# Side-chain swaps in an antibody Fv modelled against a VOC domain-containing protein

A loop aspartate marked the site on the target, a VOC domain-containing protein, and both chains of the starting antibody Fv met it. All structures and binding effects described here were computed estimates, which experiments would have to confirm.

Target sequence: MPSPSSSSKSAIIPCLRYRNAAAAIEWLCTAFGFKKQAVYSNADGTIAHAQLVFGNGMIMLGSVAPTEWGKLMKQPDEIEGAETQSAYVVVSDADAVYNKAKEAGAEVILDIKDEDYGGRGFTCRDLEGHLWNFGTYDPWQGDG

Starting Fv: VH: EVQLVESGGGLVKPGGSLKLSCTASGFTFSDFAFSWVRQTPEKRLEWVAFIDQFGSQEYYPDTVKGRFTISRDNAENTLYLQMSSLKSEDTAIYYCARNSSDEGPYWGLGTTLTVSS VL: DIQMTQSPSSLSASLGGRVTITCKASQDPDEFLAWYQHKPGKGPRLLIHYADQLEPGIPSRFSGSGSGRDYSFSISNLEPEDVATYYCLQFQMPGSFGAGTKLELK

The predicted pose of the binder on its target:
Amino acid sequence: MPSPSSSSKSAIIPCLRYRNAAAAIEWLCTAFGFKKQAVYSNADGTIAHAQLVFGNGMIMLGSVAPTEWGKLMKQPDEIEGAETQSAYVVVSDADAVYNKAKEAGAEVILDIKDEDYGGRGFTCRDLEGHLWNFGTYDPWQGDG
Amino acid sequence: EVQLVESGGGLVKPGGSLKLSCTASGFTFSDFAFSWVRQTPEKRLEWVAFIDQFGSQEYYPDTVKGRFTISRDNAENTLYLQMSSLKSEDTAIYYCARNSSDEGPYWGLGTTLTVSS
Amino acid sequence: DIQMTQSPSSLSASLGGRVTITCKASQDPDEFLAWYQHKPGKGPRLLIHYADQLEPGIPSRFSGSGSGRDYSFSISNLEPEDVATYYCLQFQMPGSFGAGTKLELK
Repeated sequence: MPSPSSSSKSAIIPCLRYRNAAAAIEWLCTAFGFKKQAVYSNADGTIAHAQLVFGNGMIMLGSVAPTEWGKLMKQPDEIEGAETQSAYVVVSDADAVYNKAKEAGAEVILDIKDEDYGGRGFTCRDLEGHLWNFGTYDPWQGDG
Repeated sequence: EVQLVESGGGLVKPGGSLKLSCTASGFTFSDFAFSWVRQTPEKRLEWVAFIDQFGSQEYYPDTVKGRFTISRDNAENTLYLQMSSLKSEDTAIYYCARNSSDEGPYWGLGTTLTVSS
Repeated sequence: DIQMTQSPSSLSASLGGRVTITCKASQDPDEFLAWYQHKPGKGPRLLIHYADQLEPGIPSRFSGSGSGRDYSFSISNLEPEDVATYYCLQFQMPGSFGAGTKLELK
């Protein structure tokens, strides 16, 4: 069982696939402020595995591979632009992320606003159509 | 149009050094990973070096590790292969290859290295 | 490093015929295997990606199959332009090519 460290790392790590994972890594870093922790390539230039960090959280991603296992991971364009999961990212300044995301070409789905439940947030799609939610509402701080 | 032009090949004695260059045009160089691949006189293809687009990873097979160094200059759209301690078995045509996550690789026409006494 | 054992080293076949080339990997490359065509004076041309995925613009008479450590590549309805050397490549890191198969028409 992982111990909560002084850094309090998340035990849940979303895994995504991108058709152009190399471009997606750069875009996610520029648009959303992720930082590269690890990037491992295959010899053909596809991304075998990448780890992108945001605060105490991380996502993992790699290139779409039409292998037996890889076919289990449908992309939004294969399911009519839909997703079956999306990420919520807690941020300190939702407007700053919103502006950078728009400049980078994110498709805003739910415009930035103050939320009834507190905080300020928005929802967008990245360049390959994955949904991302950003907000200052912090569920870990709910009572106080 | 996409172009990769290799240069710097020639005749070198065993133990010598040589630096190959590959100049790219027609695409955004910094978006791509690159490889060097060689074809030996026996017509074998050998992957000899790889560099990622992020500047974070370089890879080599055991046959050249420690003797060959791949590098890139994104400002000059140029890929390099520095070769040292050359052996007769390094004689080959060396191809520069642009690697892509969604496309097949794009290859240059090659430059020839001959290592002979 | 994964070693690829490619067979046969050369083939001779008739126009309109069919040939099969095999590659065996020393370790399972998880279908990260490609097939290349190489003609003198040109760079290698990717035909098959991920063991069985035909590249755009490549005729359907080329095909690939396999899993685990065993992979096959076939050409049907052989044409004169198919005279070339063919290579498998496993493209996990570090990449490695098979030794090649020289195809000639009778």

Numbering ran sequentially along each chain. Fv residues carry the label heavy or light, and all others belong to the target. The aspartate, Asp44, lay in the Asn42–Ile47 loop. Each variant was compared with the parent sequence, the best design up to that point.

## Heavy asparagine 99 to aspartate, heavy serine 101 to tyrosine, light phenylalanine 91 to tyrosine

Heavy Asn99 and light Phe91 had packed against Asp44, while heavy Ser101 hydrogen-bonded to Asn20 and touched Thr46. The variant's predicted binding was judged far worse than the parent's. No reliable pose emerged. A new carboxylate beside Asp44 may have been repelled, although the swaps were not separated.

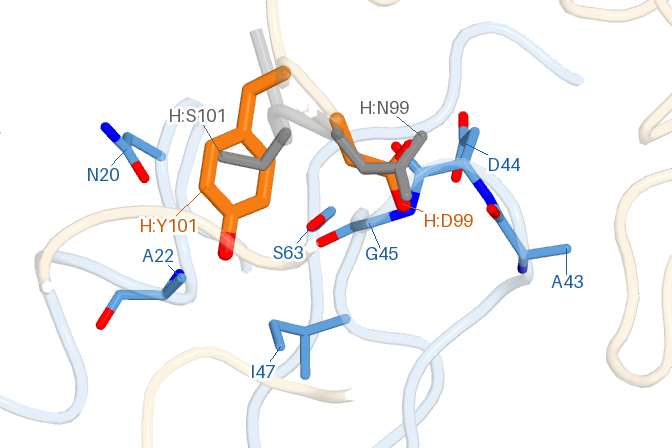
Heavy serine 101 to tyrosine and asparagine 99 to aspartate, overlaid on the parent pose near Asn20 and Asp44, with old side chains gray, new ones orange and target residues blue. In every panel, a dashed line is a polar contact in that particular model; some don't hold up in repeat predictions, and the text doesn't count them.

## Heavy serine 35 to lysine, glutamine 57 to leucine and tyrosine 59 to isoleucine

Heavy Ser35 had grazed Ala43, while heavy Gln57 and Tyr59 lightly met the Val39–Ser41 strand. Predicted binding after these swaps was much worse than that of the parent sequence. The complex could not be placed confidently, and such faint original contacts did little to explain the loss.

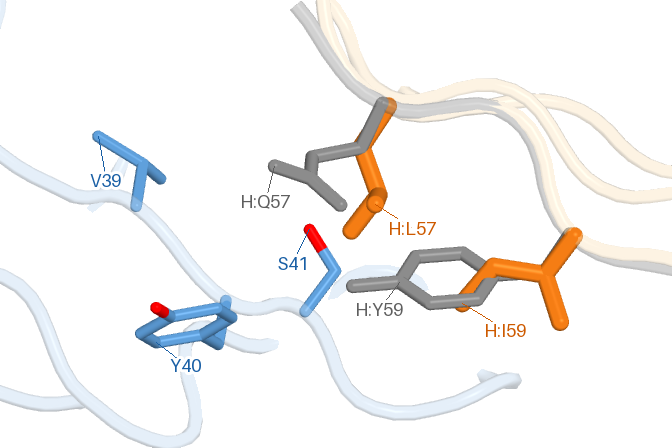
Heavy glutamine 57 to leucine and tyrosine 59 to isoleucine, overlaid on the parent pose beside Val39, Tyr40 and Ser41.

## Heavy serine 100 to asparagine and serine 101 to leucine

In CDR-H3, heavy Ser100 had brushed Asp44 and Gly45, and heavy Ser101 had bonded to Asn20. The Fv bearing both swaps was predicted to underperform the parent badly. Its pose was uncertain. Leucine offered no side-chain hydrogen bond, and asparagine may have crowded the target loop.

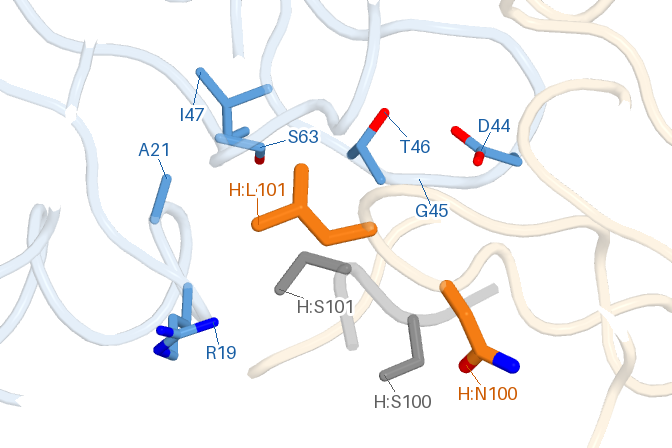
Heavy serine 100 to asparagine and serine 101 to leucine, overlaid on the parent pose near Asp44, Gly45 and Thr46.

## Heavy phenylalanine 50 to asparagine and phenylalanine 54 to asparagine

In CDR-H2, heavy Phe50 had covered Ser41, Ala43 and Gly45. Heavy Phe54 had bridged helical Ala22, Ile25 and Glu26 and strand residues Lys36 and Val39. Modelled affinity decreased sharply relative to the parent. No dependable pose remained, plausibly because small polar amides could not replace the rings' nonpolar surface.

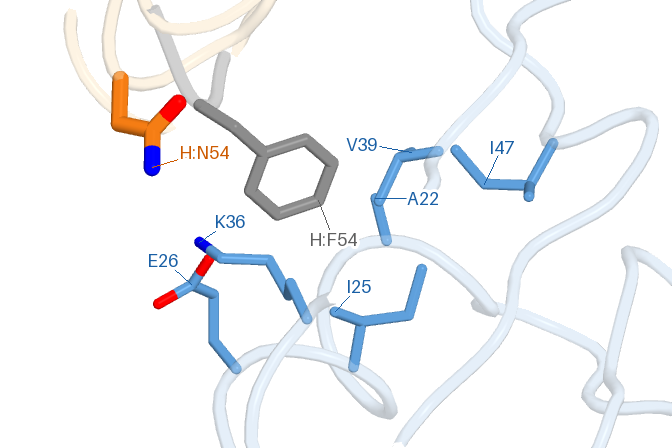
Heavy phenylalanine 54 to asparagine, overlaid on the parent pose near Ala22, Ile25 and Val39.

## Heavy phenylalanine 50 to tryptophan, light tyrosine 50 to glycine, light glutamine 53 to tyrosine

Heavy Phe50 had lain over Ala43, and in CDR-L2, light Tyr50 and Gln53 had rested on Pro66, the tyrosine also reaching Ala65. The variant was predicted to bind far more loosely. Its placement was unresolved. Removing a ring from the proline or adding bulk over Ala43 could each have contributed.

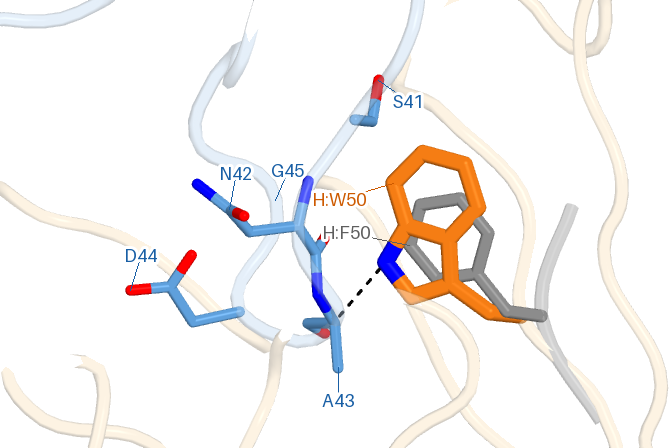
Heavy phenylalanine 50 to tryptophan, with Ser41, Ala43 and Gly45.

## Heavy tyrosine 59 to valine and light tyrosine 50 to arginine

Heavy Tyr59 had skimmed Tyr40 and Ser41, and light Tyr50 had packed against Ala65 and Pro66. Computed affinity after these swaps was greatly reduced. No convincing complex formed. A flexible, charged arginine was perhaps a poor substitute for a flat ring on that nonpolar patch.

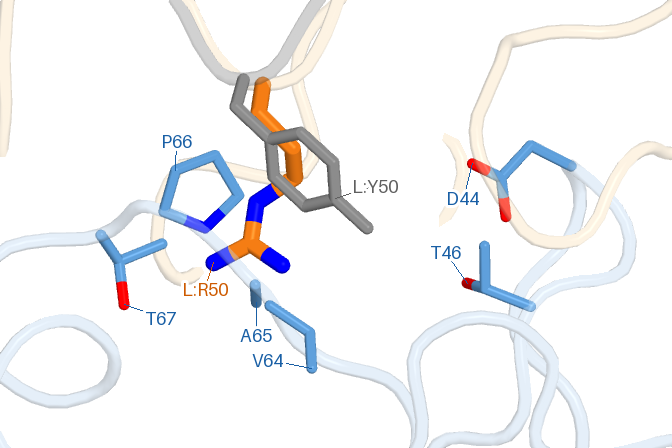
Light tyrosine 50 to arginine, overlaid on the parent pose near Ala65 and Pro66.

## Light methionine 93 to glycine

Light Met93, in CDR-L3, had lain along Ser41, Asn42 and Ala43. Against the parent, predicted binding was judged far worse. The model found no secure pose. This lone swap suggested that the methionine's packing mattered, or that glycine loosened the CDR.

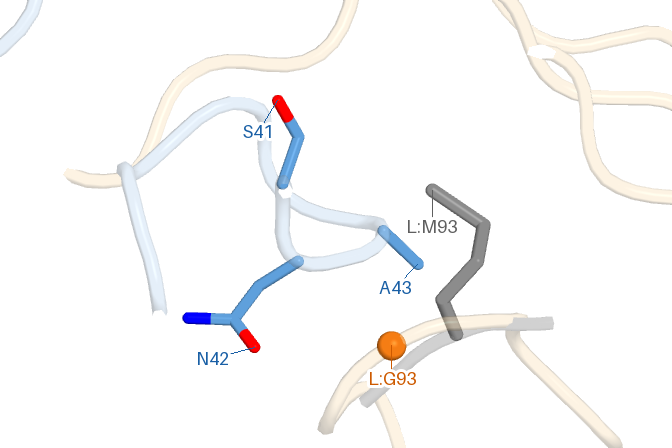
Light methionine 93 to glycine, with Ser41, Asn42 and Ala43.

## Heavy tyrosine 59 to methionine and light phenylalanine 91 to tyrosine

Heavy Tyr59 had made only glancing contact, whereas light Phe91 packed against Asp44 and shared a backbone hydrogen bond with Ala43. Modelled binding fell far below that of the parent sequence. The pose was again unreliable. The added hydroxyl may have fitted poorly beside the loop, but either swap could have been responsible.

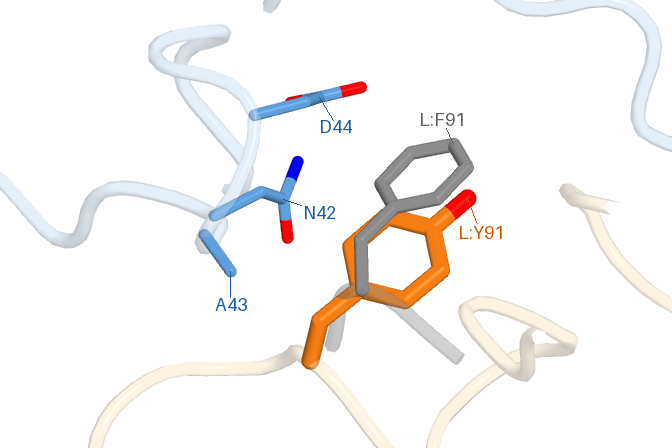
Light phenylalanine 91 to tyrosine, with Asn42, Ala43 and Asp44.

## Light phenylalanine 32 to tryptophan and phenylalanine 91 to tyrosine

Light Phe32, in CDR-L1, had spanned Asn42 and Thr67, and light Phe91 had held Ala43 and Asp44. The Fv bearing these swaps was predicted to underperform the parent by a wide margin.

Light Trp32 kept Asn42 but exchanged Thr67 for Ala48 and Ala65, while light Tyr91 retained the old contacts and added Asn42. Heavy Gln57 and Tyr59 reached Val39, but heavy Phe54 gained Ala23 at the cost of Ile25, Lys36 and Val39. The larger rings may have shifted the Fv enough to unseat that distant phenylalanine.

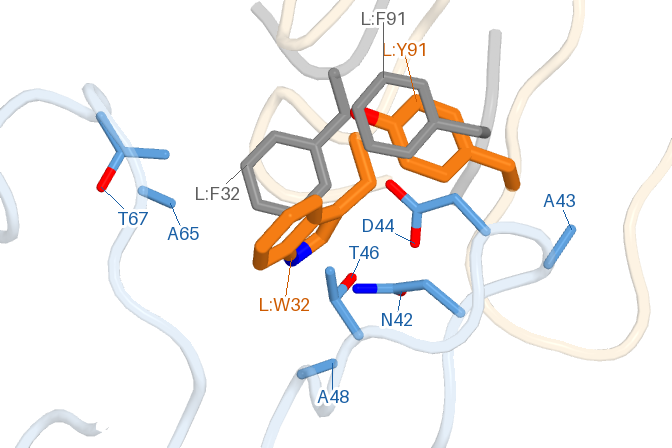
Light phenylalanine 32 to tryptophan and phenylalanine 91 to tyrosine, with Asn42, Asp44, Ala65 and Thr67.

## Heavy aspartate 52 to lysine and light phenylalanine 91 to tryptophan

Heavy Asp52 had just reached Ser41, and light Phe91 had sat against Asp44. Predicted affinity decreased steeply relative to the parent. No trustworthy pose was obtained. Tryptophan may have been too large beside the loop, though the charge reversal confounded that reading.

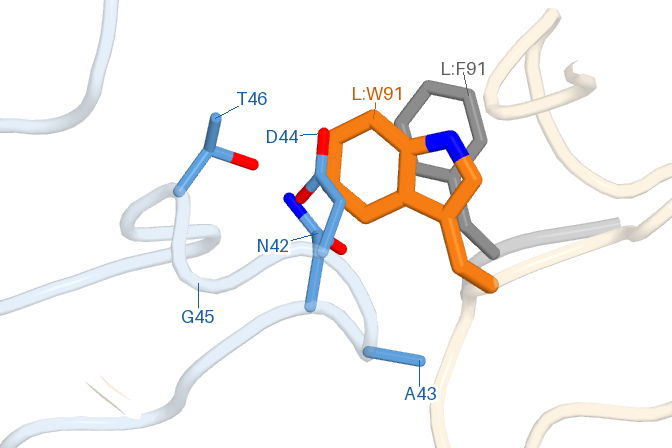
Light phenylalanine 91 to tryptophan, overlaid on the parent pose near Asn42, Ala43 and Asp44.

## Heavy tyrosine 59 to phenylalanine, serine 101 to proline and aspartate 102 to alanine

Heavy Tyr59 had bordered Tyr40 and Ser41, while heavy Ser101 and Asp102 both engaged Asn20. The variant was expected to bind much more loosely than the parent. Heavy Pro101 touched only Thr46, and heavy Phe59 and Ala102 made no lasting contact. Each swap removed a polar group, and losing the hold on Asn20 was a likely cost.

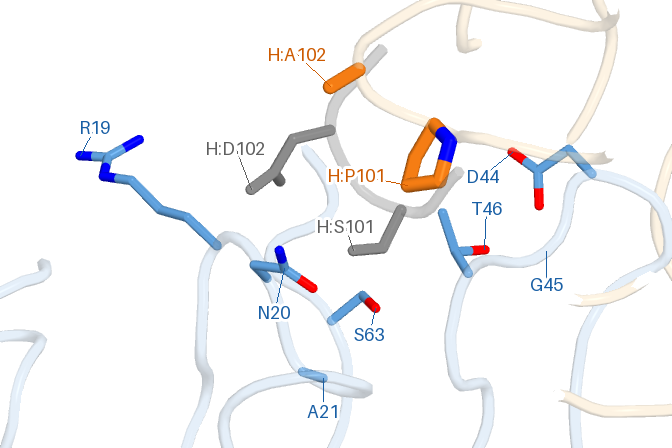
Heavy serine 101 to proline and aspartate 102 to alanine, with Asn20 and Thr46.

## Light proline 29 to isoleucine

Light Pro29, in CDR-L1, had made no persistent contact with the target. Predicted affinity after the swap was improved, and this variant became the parent sequence. Light Ile29 also stayed clear of the target, although heavy Phe54 gained Ile47. The contacts did not explain the improvement, which may have reflected a change in CDR shape.

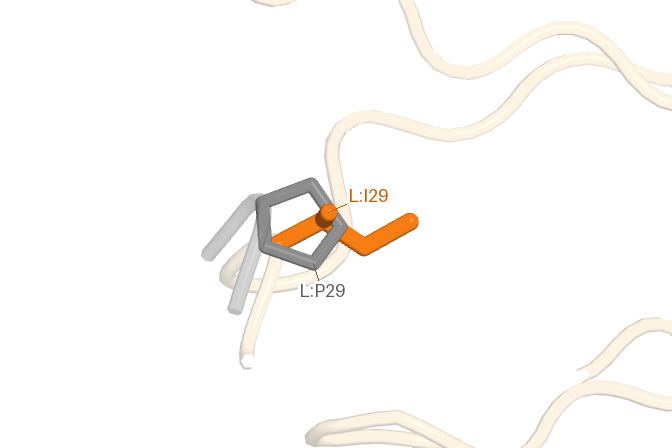
Light proline 29 to isoleucine, with no target residue close enough to be drawn.

## Light methionine 93 to glycine alongside light Ile29

In the new parent, light Met93 still lay along Ser41, Asn42 and Ala43. The variant's predicted binding was judged far worse. The backbone of light Gly93 hydrogen-bonded to Asn42 and Ala43, and heavy Phe50, Gln53 and Tyr59 gained contacts, while heavy Phe54 lost Ile47. The new bonds apparently could not compensate for the missing methionine.

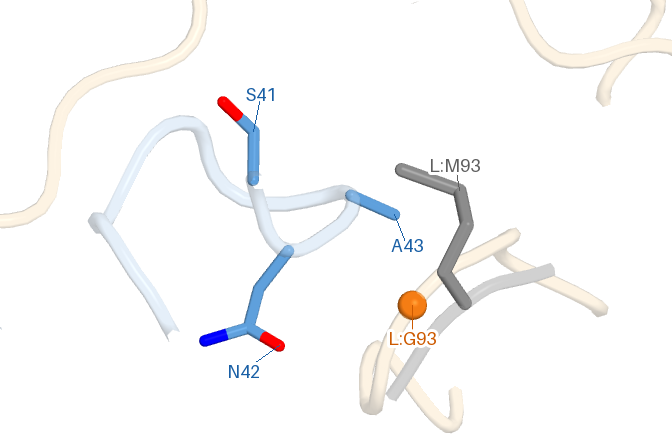
Light methionine 93 to glycine, beside Ser41, Asn42 and Ala43.

## Heavy serine 100 to glycine and light glutamate 31 to tyrosine

Heavy Ser100 had brushed Asp44, Gly45 and Thr46, and light Glu31 had skirted Pro66, Thr67 and Glu68. Predicted binding after these swaps was better than that of the parent, and both were carried forward.

Heavy Gly100 formed a backbone-to-backbone hydrogen bond with Asp44, and light Tyr31 packed against and hydrogen-bonded to helical Lys71. Light Asp30 bonded to the Glu68 backbone despite their like charges. Heavy Asp102 lost a bond to Asn20, and light Phe91 lost packing on Ala43. Glycine probably allowed a closer approach, and tyrosine removed one negative charge near Glu68, but their contributions were not separated.

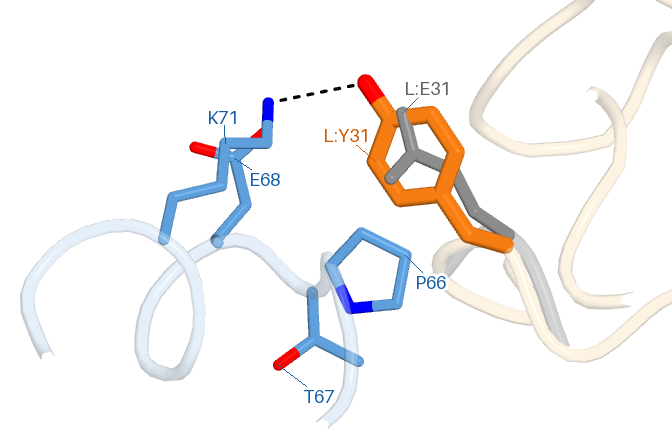
Light glutamate 31 to tyrosine, with Thr67, Glu68 and Lys71.

## Heavy phenylalanine 50 to leucine, heavy serine 101 to aspartate, light phenylalanine 32 to tyrosine

In this parent, heavy Phe50 covered Ser41 and Gly45, heavy Ser101 only grazed Asn20, and light Phe32 spanned Asn42 and Thr67. The Fv bearing these swaps was predicted to outperform the parent, and it took the parent's place.

Heavy Asp101 packed against Arg19, Asn20 and Thr46 and hydrogen-bonded to Ser63 and the Ala21 backbone. Heavy Leu50 settled on Ala43, and light Tyr32 kept its predecessor's partners. Heavy Trp47 and Tyr59 bonded to the backbones of Ala43 and Ser41, respectively, and heavy Gln53 reached Ala22. A short carboxylate seemed to suit this donor-rich pocket, where tyrosine, leucine and proline had appeared only in poorer variants. No swap could be credited alone.

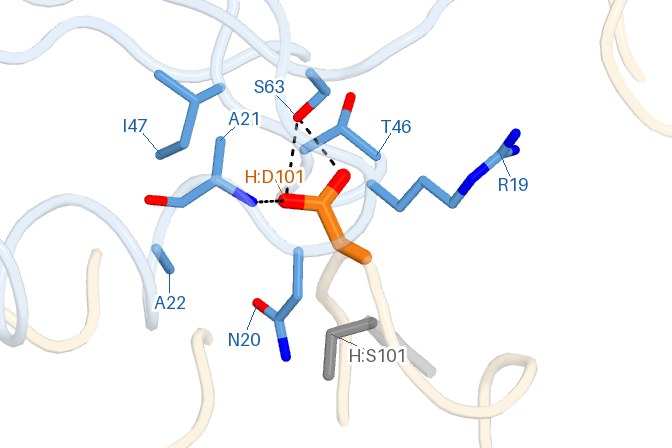
Heavy serine 101 to aspartate, with Arg19, Asn20, Ala21, Thr46 and Ser63.

## Heavy tyrosine 59 to leucine and light glycine 95 to arginine

Heavy Tyr59 now packed against Tyr40 and Ser41 and bonded to the latter's backbone, while light Gly95 lay just within reach of Ala43. Modelled affinity decreased markedly relative to the parent. No confident complex was found. Leucine could not supply the hydrogen bond, and arginine may have crowded Ala43.

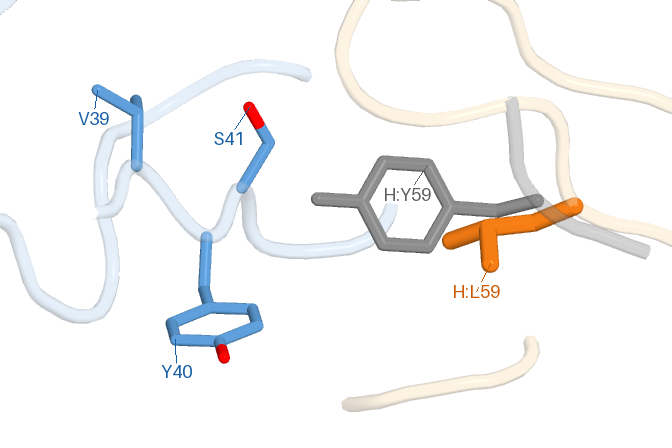
Heavy tyrosine 59 to leucine, overlaid on the parent pose beside Val39, Tyr40 and Ser41.

## The resulting design and the target's preferences

The best design combined heavy Leu50, Gly100 and Asp101 with light Ile29, Tyr31 and Tyr32. It was predicted to bind far better than the starting Fv, with a confidently modelled interface.

Final Fv: VH: EVQLVESGGGLVKPGGSLKLSCTASGFTFSDFAFSWVRQTPEKRLEWVALIDQFGSQEYYPDTVKGRFTISRDNAENTLYLQMSSLKSEDTAIYYCARNGDDEGPYWGLGTTLTVSS VL: DIQMTQSPSSLSASLGGRVTITCKASQDIDYYLAWYQHKPGKGPRLLIHYADQLEPGIPSRFSGSGSGRDYSFSISNLEPEDVATYYCLQFQMPGSFGAGTKLELK

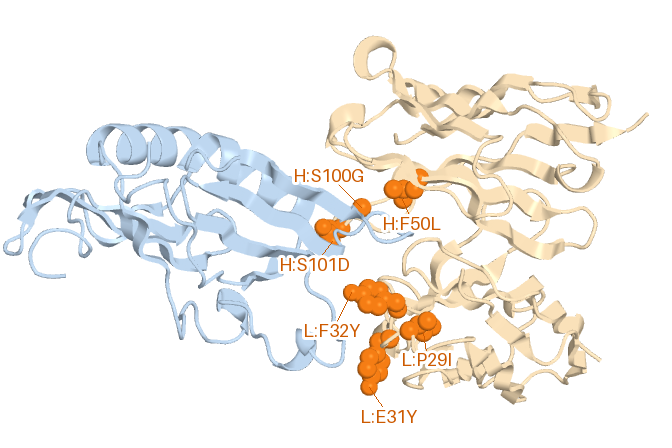
The whole final complex, with the target pale blue, the Fv pale orange and side chains differing from the start shown as orange spheres.

The predictions favored a close fit around Ala43 and Asp44. Heavy Trp47 and Leu50 and light Phe91 and Met93 supplied nonpolar packing, light His49 supplied a hydrogen bond, and heavy Asn99 and Gly100 offered a neutral, compact surface. Around that core, they favored a carboxylate at heavy 101 near Arg19 and Ser63, phenylalanine at heavy 54 across the helix and strand, and tyrosines at heavy 59 and light 31, 32 and 50. Isoleucine at light 29 helped without touching the target.

The predictions most directly disfavored glycine at light 93. Variants that enlarged light 91, replaced heavy Tyr59 or light Tyr50, or added charge beside Ala43 and Asp44 also fared poorly, although those swaps always came with others.